# Reshaping a nanobody against a DUF6916 family protein

The target is a DUF6916 family protein from Paenibacillus barengoltzii, possibly just one domain of it.

Target sequence: MSKQWGYTTAREWIGDSVLVHPEGEEALSLRLVKVIDKGAAGPYEQFSLLFSGAVDRFLRQGLYRVEHPSVGSALWMLVPVGQDEDGYVYEAAFSISKTAESSKREEKRV

Starting nanobody: QVQLQESGGGLVQPGGSLRLSCAASGLISSINVMGWFRQAPGKEREFVAMITSSGNITDYADSVKGRFTISRDNGKNTVYLQMDSLKPEDTAVYYCAASSQLVGFFRGEGYYTSWGQGTQVTVSS

A model of the two together, with the target as the first chain:
Amino acid sequence: MSKQWGYTTAREWIGDSVLVHPEGEEALSLRLVKVIDKGAAGPYEQFSLLFSGAVDRFLRQGLYRVEHPSVGSALWMLVPVGQDEDGYVYEAAFSISKTAESSKREEKRV
Amino acid sequence: QVQLQESGGGLVQPGGSLRLSCAASGLISSINVMGWFRQAPGKEREFVAMITSSGNITDYADSVKGRFTISRDNGKNTVYLQMDSLKPEDTAVYYCAASSQLVGFFRGEGYYTSWGQGTQVTVSS
């Protein structure tokens, strides 16, 4: 799969829900409430997604199968980081590399 | 760095079963996910199933759910695809794939860093 998402495209998902599949439990819907820019680390774009979930169900930190209706299934690490008015808040942190080919093409266009 | 060898393909009648195997060798400690893809003549290669190296997370393409089961062998670096209730549309070359990535969109080919050479499955009366 070509990389079609990053910080900019993830912001378009704010307000969308993802379906999280904990092992041995019913699926849980979490809503994307914030995208946090962590900047660049060399060739890597870094950012976090914050999800809000239901007040009556708590997910331990772990790797989960997650479904987004537009982009499909993925493995994400979810870390509980707090609470808001809609429930527990989870962070999924990402570090996505930029390809050398893409960087060279952008440079040459200047 | 990782080598994958498929086996178990063949010719089977509709409604029949086959079990595919994929043995991994080389730098196997780097593998986080293994899976199966397939490519029918004239079509693009498509996702079939995946399993994490711990075995605790699996996923399947909608077209095979309830008929195919992915599993792995404890103590060996081998993944299996049990294919039951086979249909003519399951005819394809089946490829084993492995990824050193932990997070990502595992239904896409780009998620996988190593591929086997494929094994033919033919479902015909």

The site lies mostly on target strands, taking in Leu63 to Arg65, Val71, Ser73 to Met77, Ala93 and Phe94, with Ser2, Trp5 and Glu23 in loops. The nanobody meets it through its CDR2 and CDR3 loops. Numbering runs sequentially along each chain, without an antibody scheme. All structures here are modelled, and every verdict on binding is computed rather than measured.

## Round 1: Gly104Met

The binder's Gly104, in CDR3, makes a backbone-to-backbone hydrogen bond with target Leu75. With methionine there, the design ranks lower and cannot be placed reliably on the target. Such close backbone pairing may leave no room for a side chain, so the starting design stays.

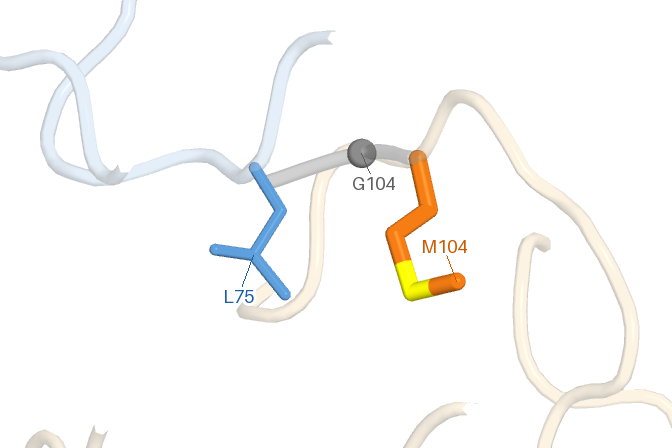
Gly104Met near target Leu75, with the old side chain gray, the new one orange and target residues blue. Here and below, any dashes link polar atoms that lie close in one sampled model; the description keeps to bonds found in a majority of the models.

## Round 2: Ile57Trp/Phe106Leu/Glu109Tyr

In the binder, Ile57 rests against target Leu63, Arg65 and Leu75, Phe106 covers target Arg65 and Ser73 to Leu75, and Glu109 has no lasting contact. The variant ranks far lower, and its docking is uncertain. Tryptophan may crowd one patch while leucine underfills the other, but the replacements cannot be judged separately.

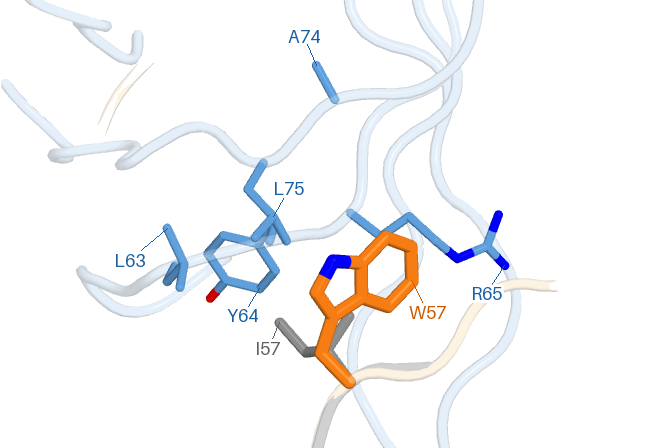
Ile57Trp, overlaid on the earlier pose, near target Leu63, Arg65 and Leu75.

## Round 3: Ile57Tyr/Phe105Gln/Gly108Met

Ile57 changes again, together with Phe105, which touches target Met1, Trp5, Val71 and Ala74, and Gly108, which has no regular partner. This combination falls far lower and yields no dependable pose. A bulky ring at 57 is a suspect shared with round 2, though neither round isolates it.

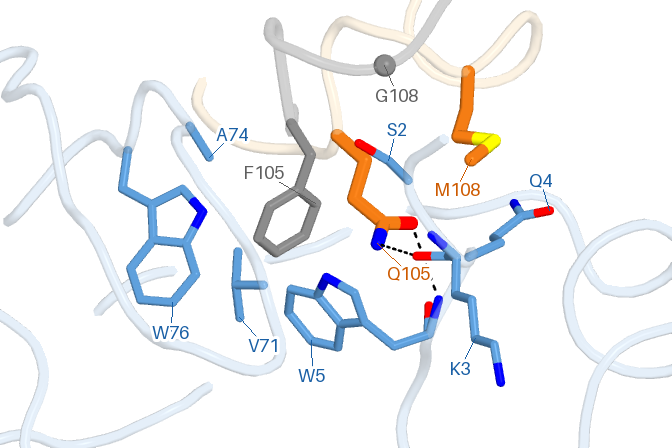
Phe105Gln/Gly108Met near target Trp5, Val71 and Ala74.

## Round 4: Gly55Glu/Phe106Tyr/Gly108Ser

Neither binder glycine touches the target consistently, while Phe106 lies over target Arg65 and Ser73 to Leu75. The design ranks higher and becomes the best design so far.

Tyr106 keeps the same partners, Glu55 grazes target Glu23 and Leu63, and Ser108 stays free. Ile57 loses its contact with target Arg65, and Asp59 its hydrogen bond to target Ser73. These contacts do not explain the gain, although replacing two glycines might stiffen the loops.

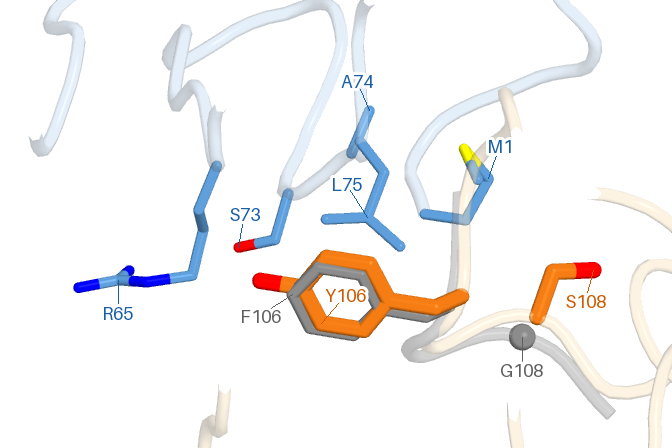
Phe106Tyr/Gly108Ser near target Arg65, Ser73, Ala74 and Leu75.

## Round 5: Asp59Leu

The binder's Asp59 forms a salt bridge with target Arg65, but also sits near the like charge of target Glu67. Leucine ranks far lower, leaving no trustworthy model of the complex. The salt bridge is probably worth much more than any relief from that repulsion.

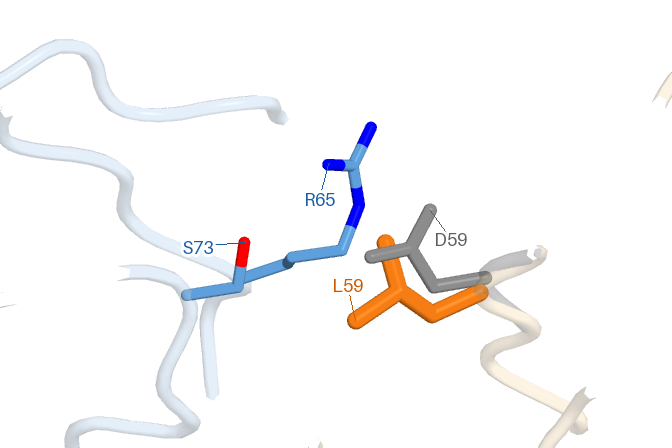
Asp59Leu, overlaid on the earlier pose, near target Arg65 and Ser73.

## Round 6: Glu55Tyr/Val103Thr

Glu55 only brushes target Glu23 and Leu63, and Val103 leans on target Trp76 and Phe94. The pair ranks higher, and both replacements are carried forward.

Tyr55 now settles against target Gly62 and Leu63, Thr103 meets target Leu75 and Trp76, and Ile57 gains target Tyr64. Trading a negative charge near Glu23 for a ring that covers Leu63 is a plausible benefit, but threonine may contribute too.

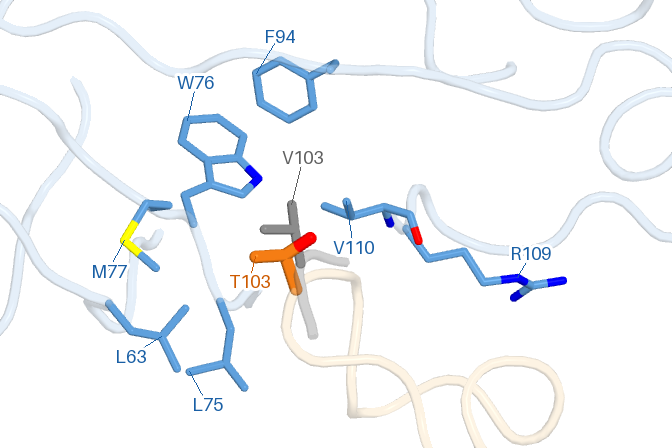
Val103Thr near target Leu75, Trp76 and Phe94.

## Round 7: Tyr55Gly/Leu102Ile/Tyr106Phe

Tyr55 touches target Gly62 and Leu63, Leu102 also touches Leu63, and Tyr106 spans target Arg65 and Ser73 to Leu75. The result ranks far lower.

Gly55 loses contact, Ile102 merely skims target Leu63, Leu75 and Met77, and Phe106 keeps the tyrosine's partners. Thinner coverage of Leu63 may be the cost, and gains elsewhere, including Asp59's restored hydrogen bond to target Ser73, do not make up for it.

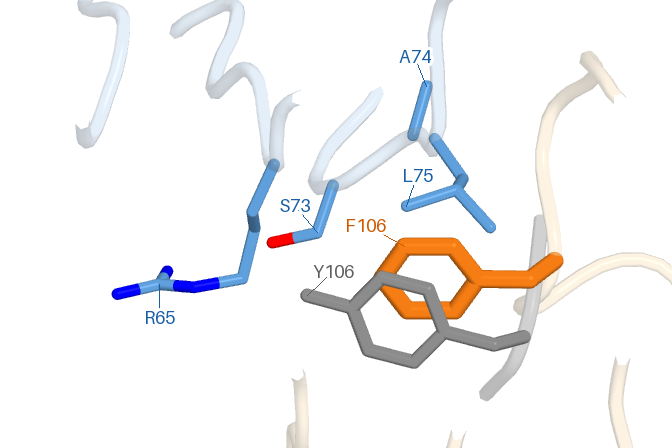
Tyr106Phe near target Arg65, Ser73, Ala74 and Leu75.

## Round 8: Tyr55Phe/Asn56His/Leu102Thr

Tyr55 and Leu102, both on target Leu63, change along with Asn56, which lightly touches target Glu23. The variant ranks far lower. All three new residues keep their predecessors' partners, so the contacts leave the drop unexplained. Threonine's smaller nonpolar surface and the missing tyrosine hydroxyl are both candidates.

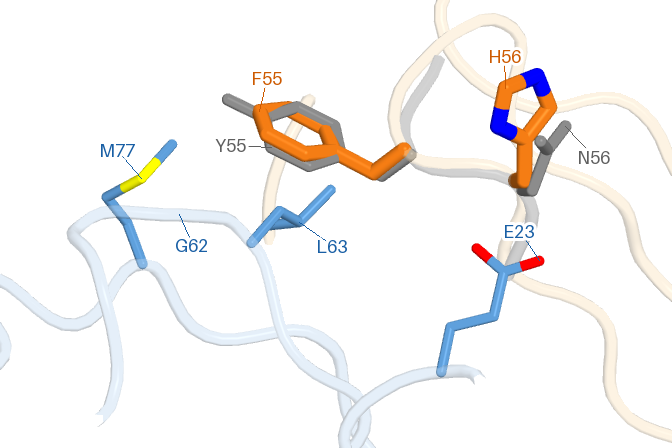
Tyr55Phe/Asn56His near target Glu23, Gly62 and Leu63.

## Round 9: Leu102His

Here the binder's Leu102, which sits against target Leu63, changes alone. Histidine sends the design far lower, with no convincing placement on the target. A rigid, polar ring is probably a poor substitute for one leucine nestling against another.

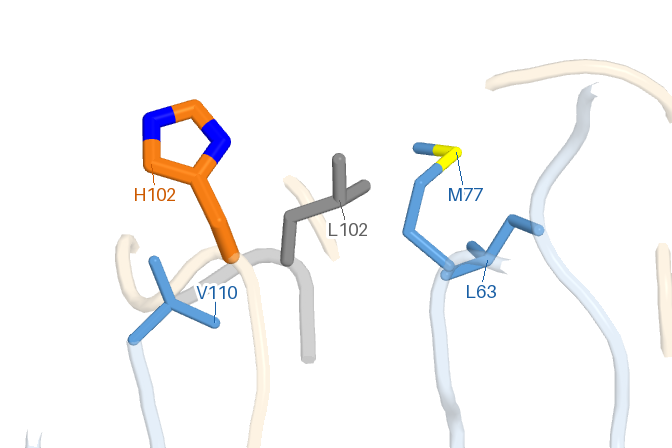
Leu102His, overlaid on the earlier pose, near target Leu63 and Met77.

## Round 10: Phe105Ala

The ring of binder Phe105 contacts target Trp5, Val71 and Ala74. With alanine the design ranks about the same, and the round 6 design stays.

Ala105 just reaches target Ser73 and Ala74, and Ile57 loses target Tyr64. Meanwhile, binder Arg107 and Ser108 gain hydrogen bonds to target Ser73 and Ser2, respectively. Either these compensate, or the ring contributes less than its contacts suggest.

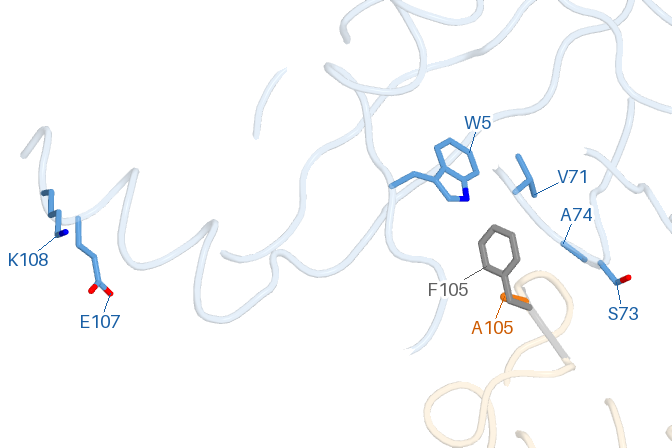
Phe105Ala near target Trp5, Val71, Ser73 and Ala74.

## Round 11: Ile57Leu

The binder's Ile57 now lies among target Leu63, Tyr64, Arg65 and Leu75. Its isomer leucine ranks lower.

Leu57 retains only Leu63 and Tyr64, though Arg107 gains a hydrogen bond to target Ser73. Since size and hydrophobicity hardly change, shape is the likely reason: isoleucine branches nearer the backbone, which seems to fit this patch better.

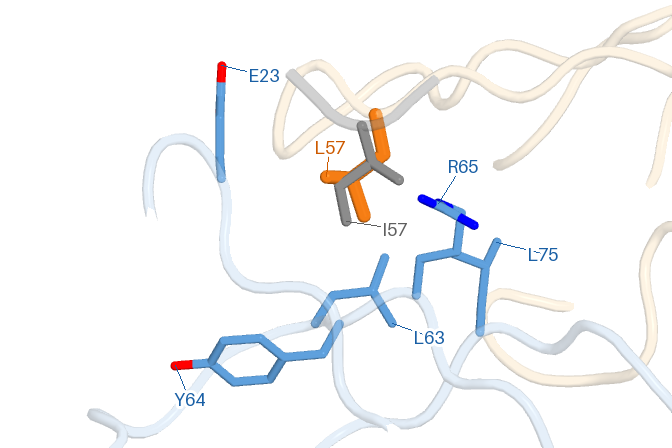
Ile57Leu near target Leu63, Tyr64, Arg65 and Leu75.

## Round 12: Thr103Gln

Thr103 of the binder rests on target Leu75 and Trp76. Glutamine ranks higher, making this the best design so far.

Gln103 lies against target Trp76, Met77 and Phe94, and hydrogen-bonds to the backbone of Met77 and Ala93. Phe105 also gains target Trp76, while Tyr55 loses target Gly62. The longer side chain probably lets its amide reach backbone groups that threonine cannot, while its stem still packs against nonpolar neighbours.

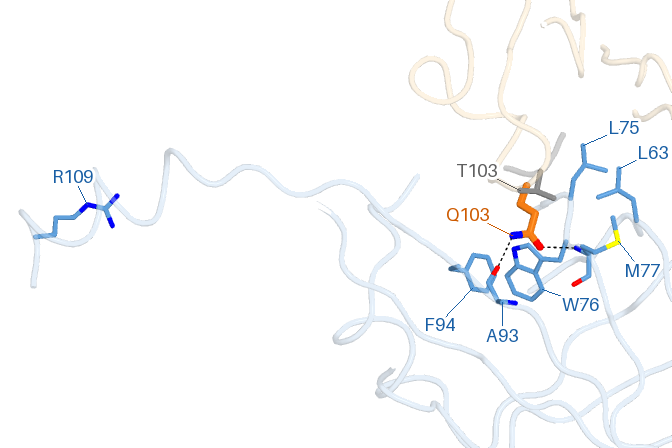
Thr103Gln near target Trp76, Met77, Ala93 and Phe94.

## Round 13: Tyr55Gln/Asn56Gly/Gln101Arg

Tyr55 sits on target Leu63 and Asn56 on target Glu23, while Gln101 has no stable partner. This set ranks lower. Gln55 and Gly56 make only glancing contacts, and Arg101 stays unengaged. A looser CDR2 fit is a reasonable inference, without singling out one replacement.

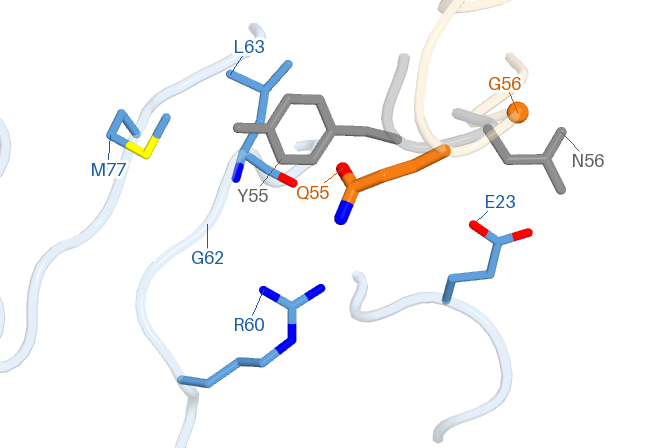
Tyr55Gln/Asn56Gly near target Glu23 and Leu63.

## Round 14: Tyr55Phe/Ile57Leu/Leu102Gln

All three original binder residues touch target Leu63, and Ile57 also meets target Tyr64 and Leu75. The design ends up far lower.

Phe55 leaves Leu63 and only grazes target Glu23, while Leu57 and Gln102 make faint contacts. The nonpolar cluster around Leu63 appears to loosen, in keeping with rounds 9 and 11.

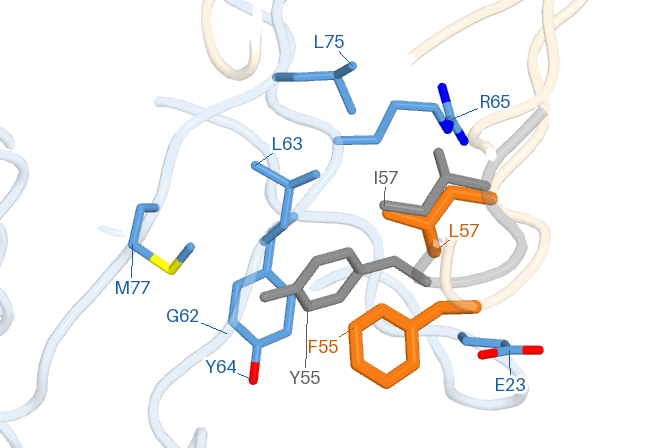
Ile57Leu/Tyr55Phe near target Glu23, Leu63, Tyr64 and Leu75.

## Round 15: Tyr55Val/Asp59Gln/Gly104Met

Tyr55 covers target Leu63, Asp59 pairs with target Arg65, and Gly104 bonds to the backbone of target Leu75. The variant ranks far lower and has no settled pose. Gly104Met already lowered the ranking alone, and neutral glutamine cannot form the salt bridge, so several losses may add up.

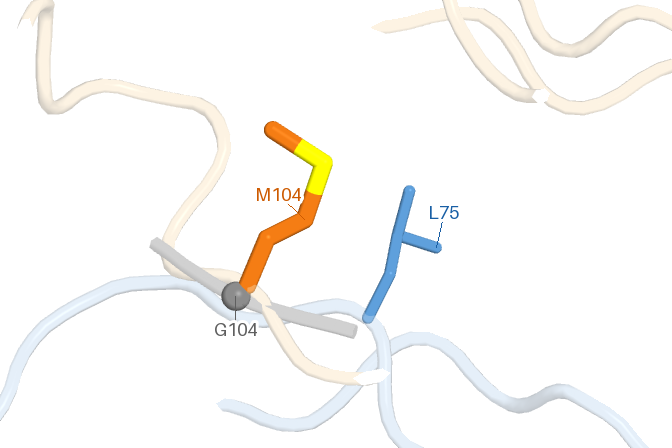
Gly104Met near target Leu75.

## Round 16: Gln103Ile/Gly104Phe

Gln103 hydrogen-bonds to the backbone of target Met77 and Ala93, and Gly104 to that of target Leu75. Replacing both ranks far lower, with the binder's position unresolved. Isoleucine's side chain cannot make hydrogen bonds, and phenylalanine may obstruct the backbone pairing.

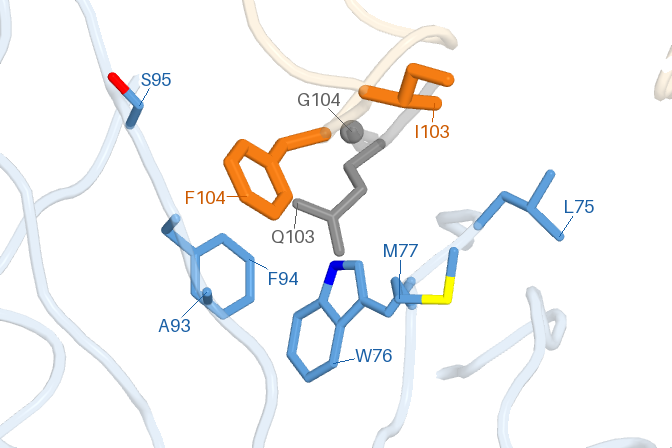
Gln103Ile/Gly104Phe near target Leu75, Trp76, Met77, Ala93 and Phe94.

## What this target wants

The best design overall comes from round 12 and carries Gly55Tyr/Val103Gln/Phe106Tyr/Gly108Ser. It ranks far higher than the start, and its interface is predicted with confidence.

Final nanobody: QVQLQESGGGLVQPGGSLRLSCAASGLISSINVMGWFRQAPGKEREFVAMITSSYNITDYADSVKGRFTISRDNGKNTVYLQMDSLKPEDTAVYYCAASSQLQGFYRSEGYYTSWGQGTQVTVSS

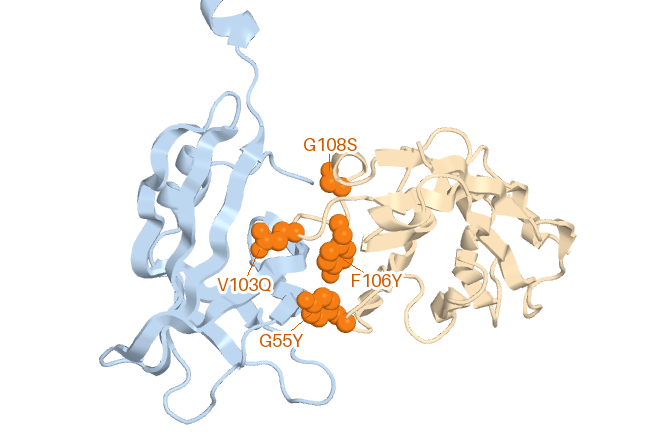
The final complex, with the target pale blue, the binder pale orange and side chains that differ from the start as orange spheres.

The predictions favor a binder that pairs with the target's backbone, using glycine at 104 to approach Leu75 and glutamine at 103 to reach Met77 and Ala93. They favor aspartate at 59 opposite target Arg65, and closely fitted nonpolar side chains, Ile57 and Leu102, around target Leu63.

Tyrosines at binder positions 55 and 106 cover target Leu63 and the Arg65 and Ser73 to Leu75 patch, respectively, though neither was tested alone. Binder Met50 and Thr52 also touch target Leu75 but were never varied, and position 105 tolerates alanine.

The changes to avoid, by these predictions, are a bulky side chain at 104, loss of the charge at 59, a polar residue at 102 and a different shape at 57, even one as similar as leucine.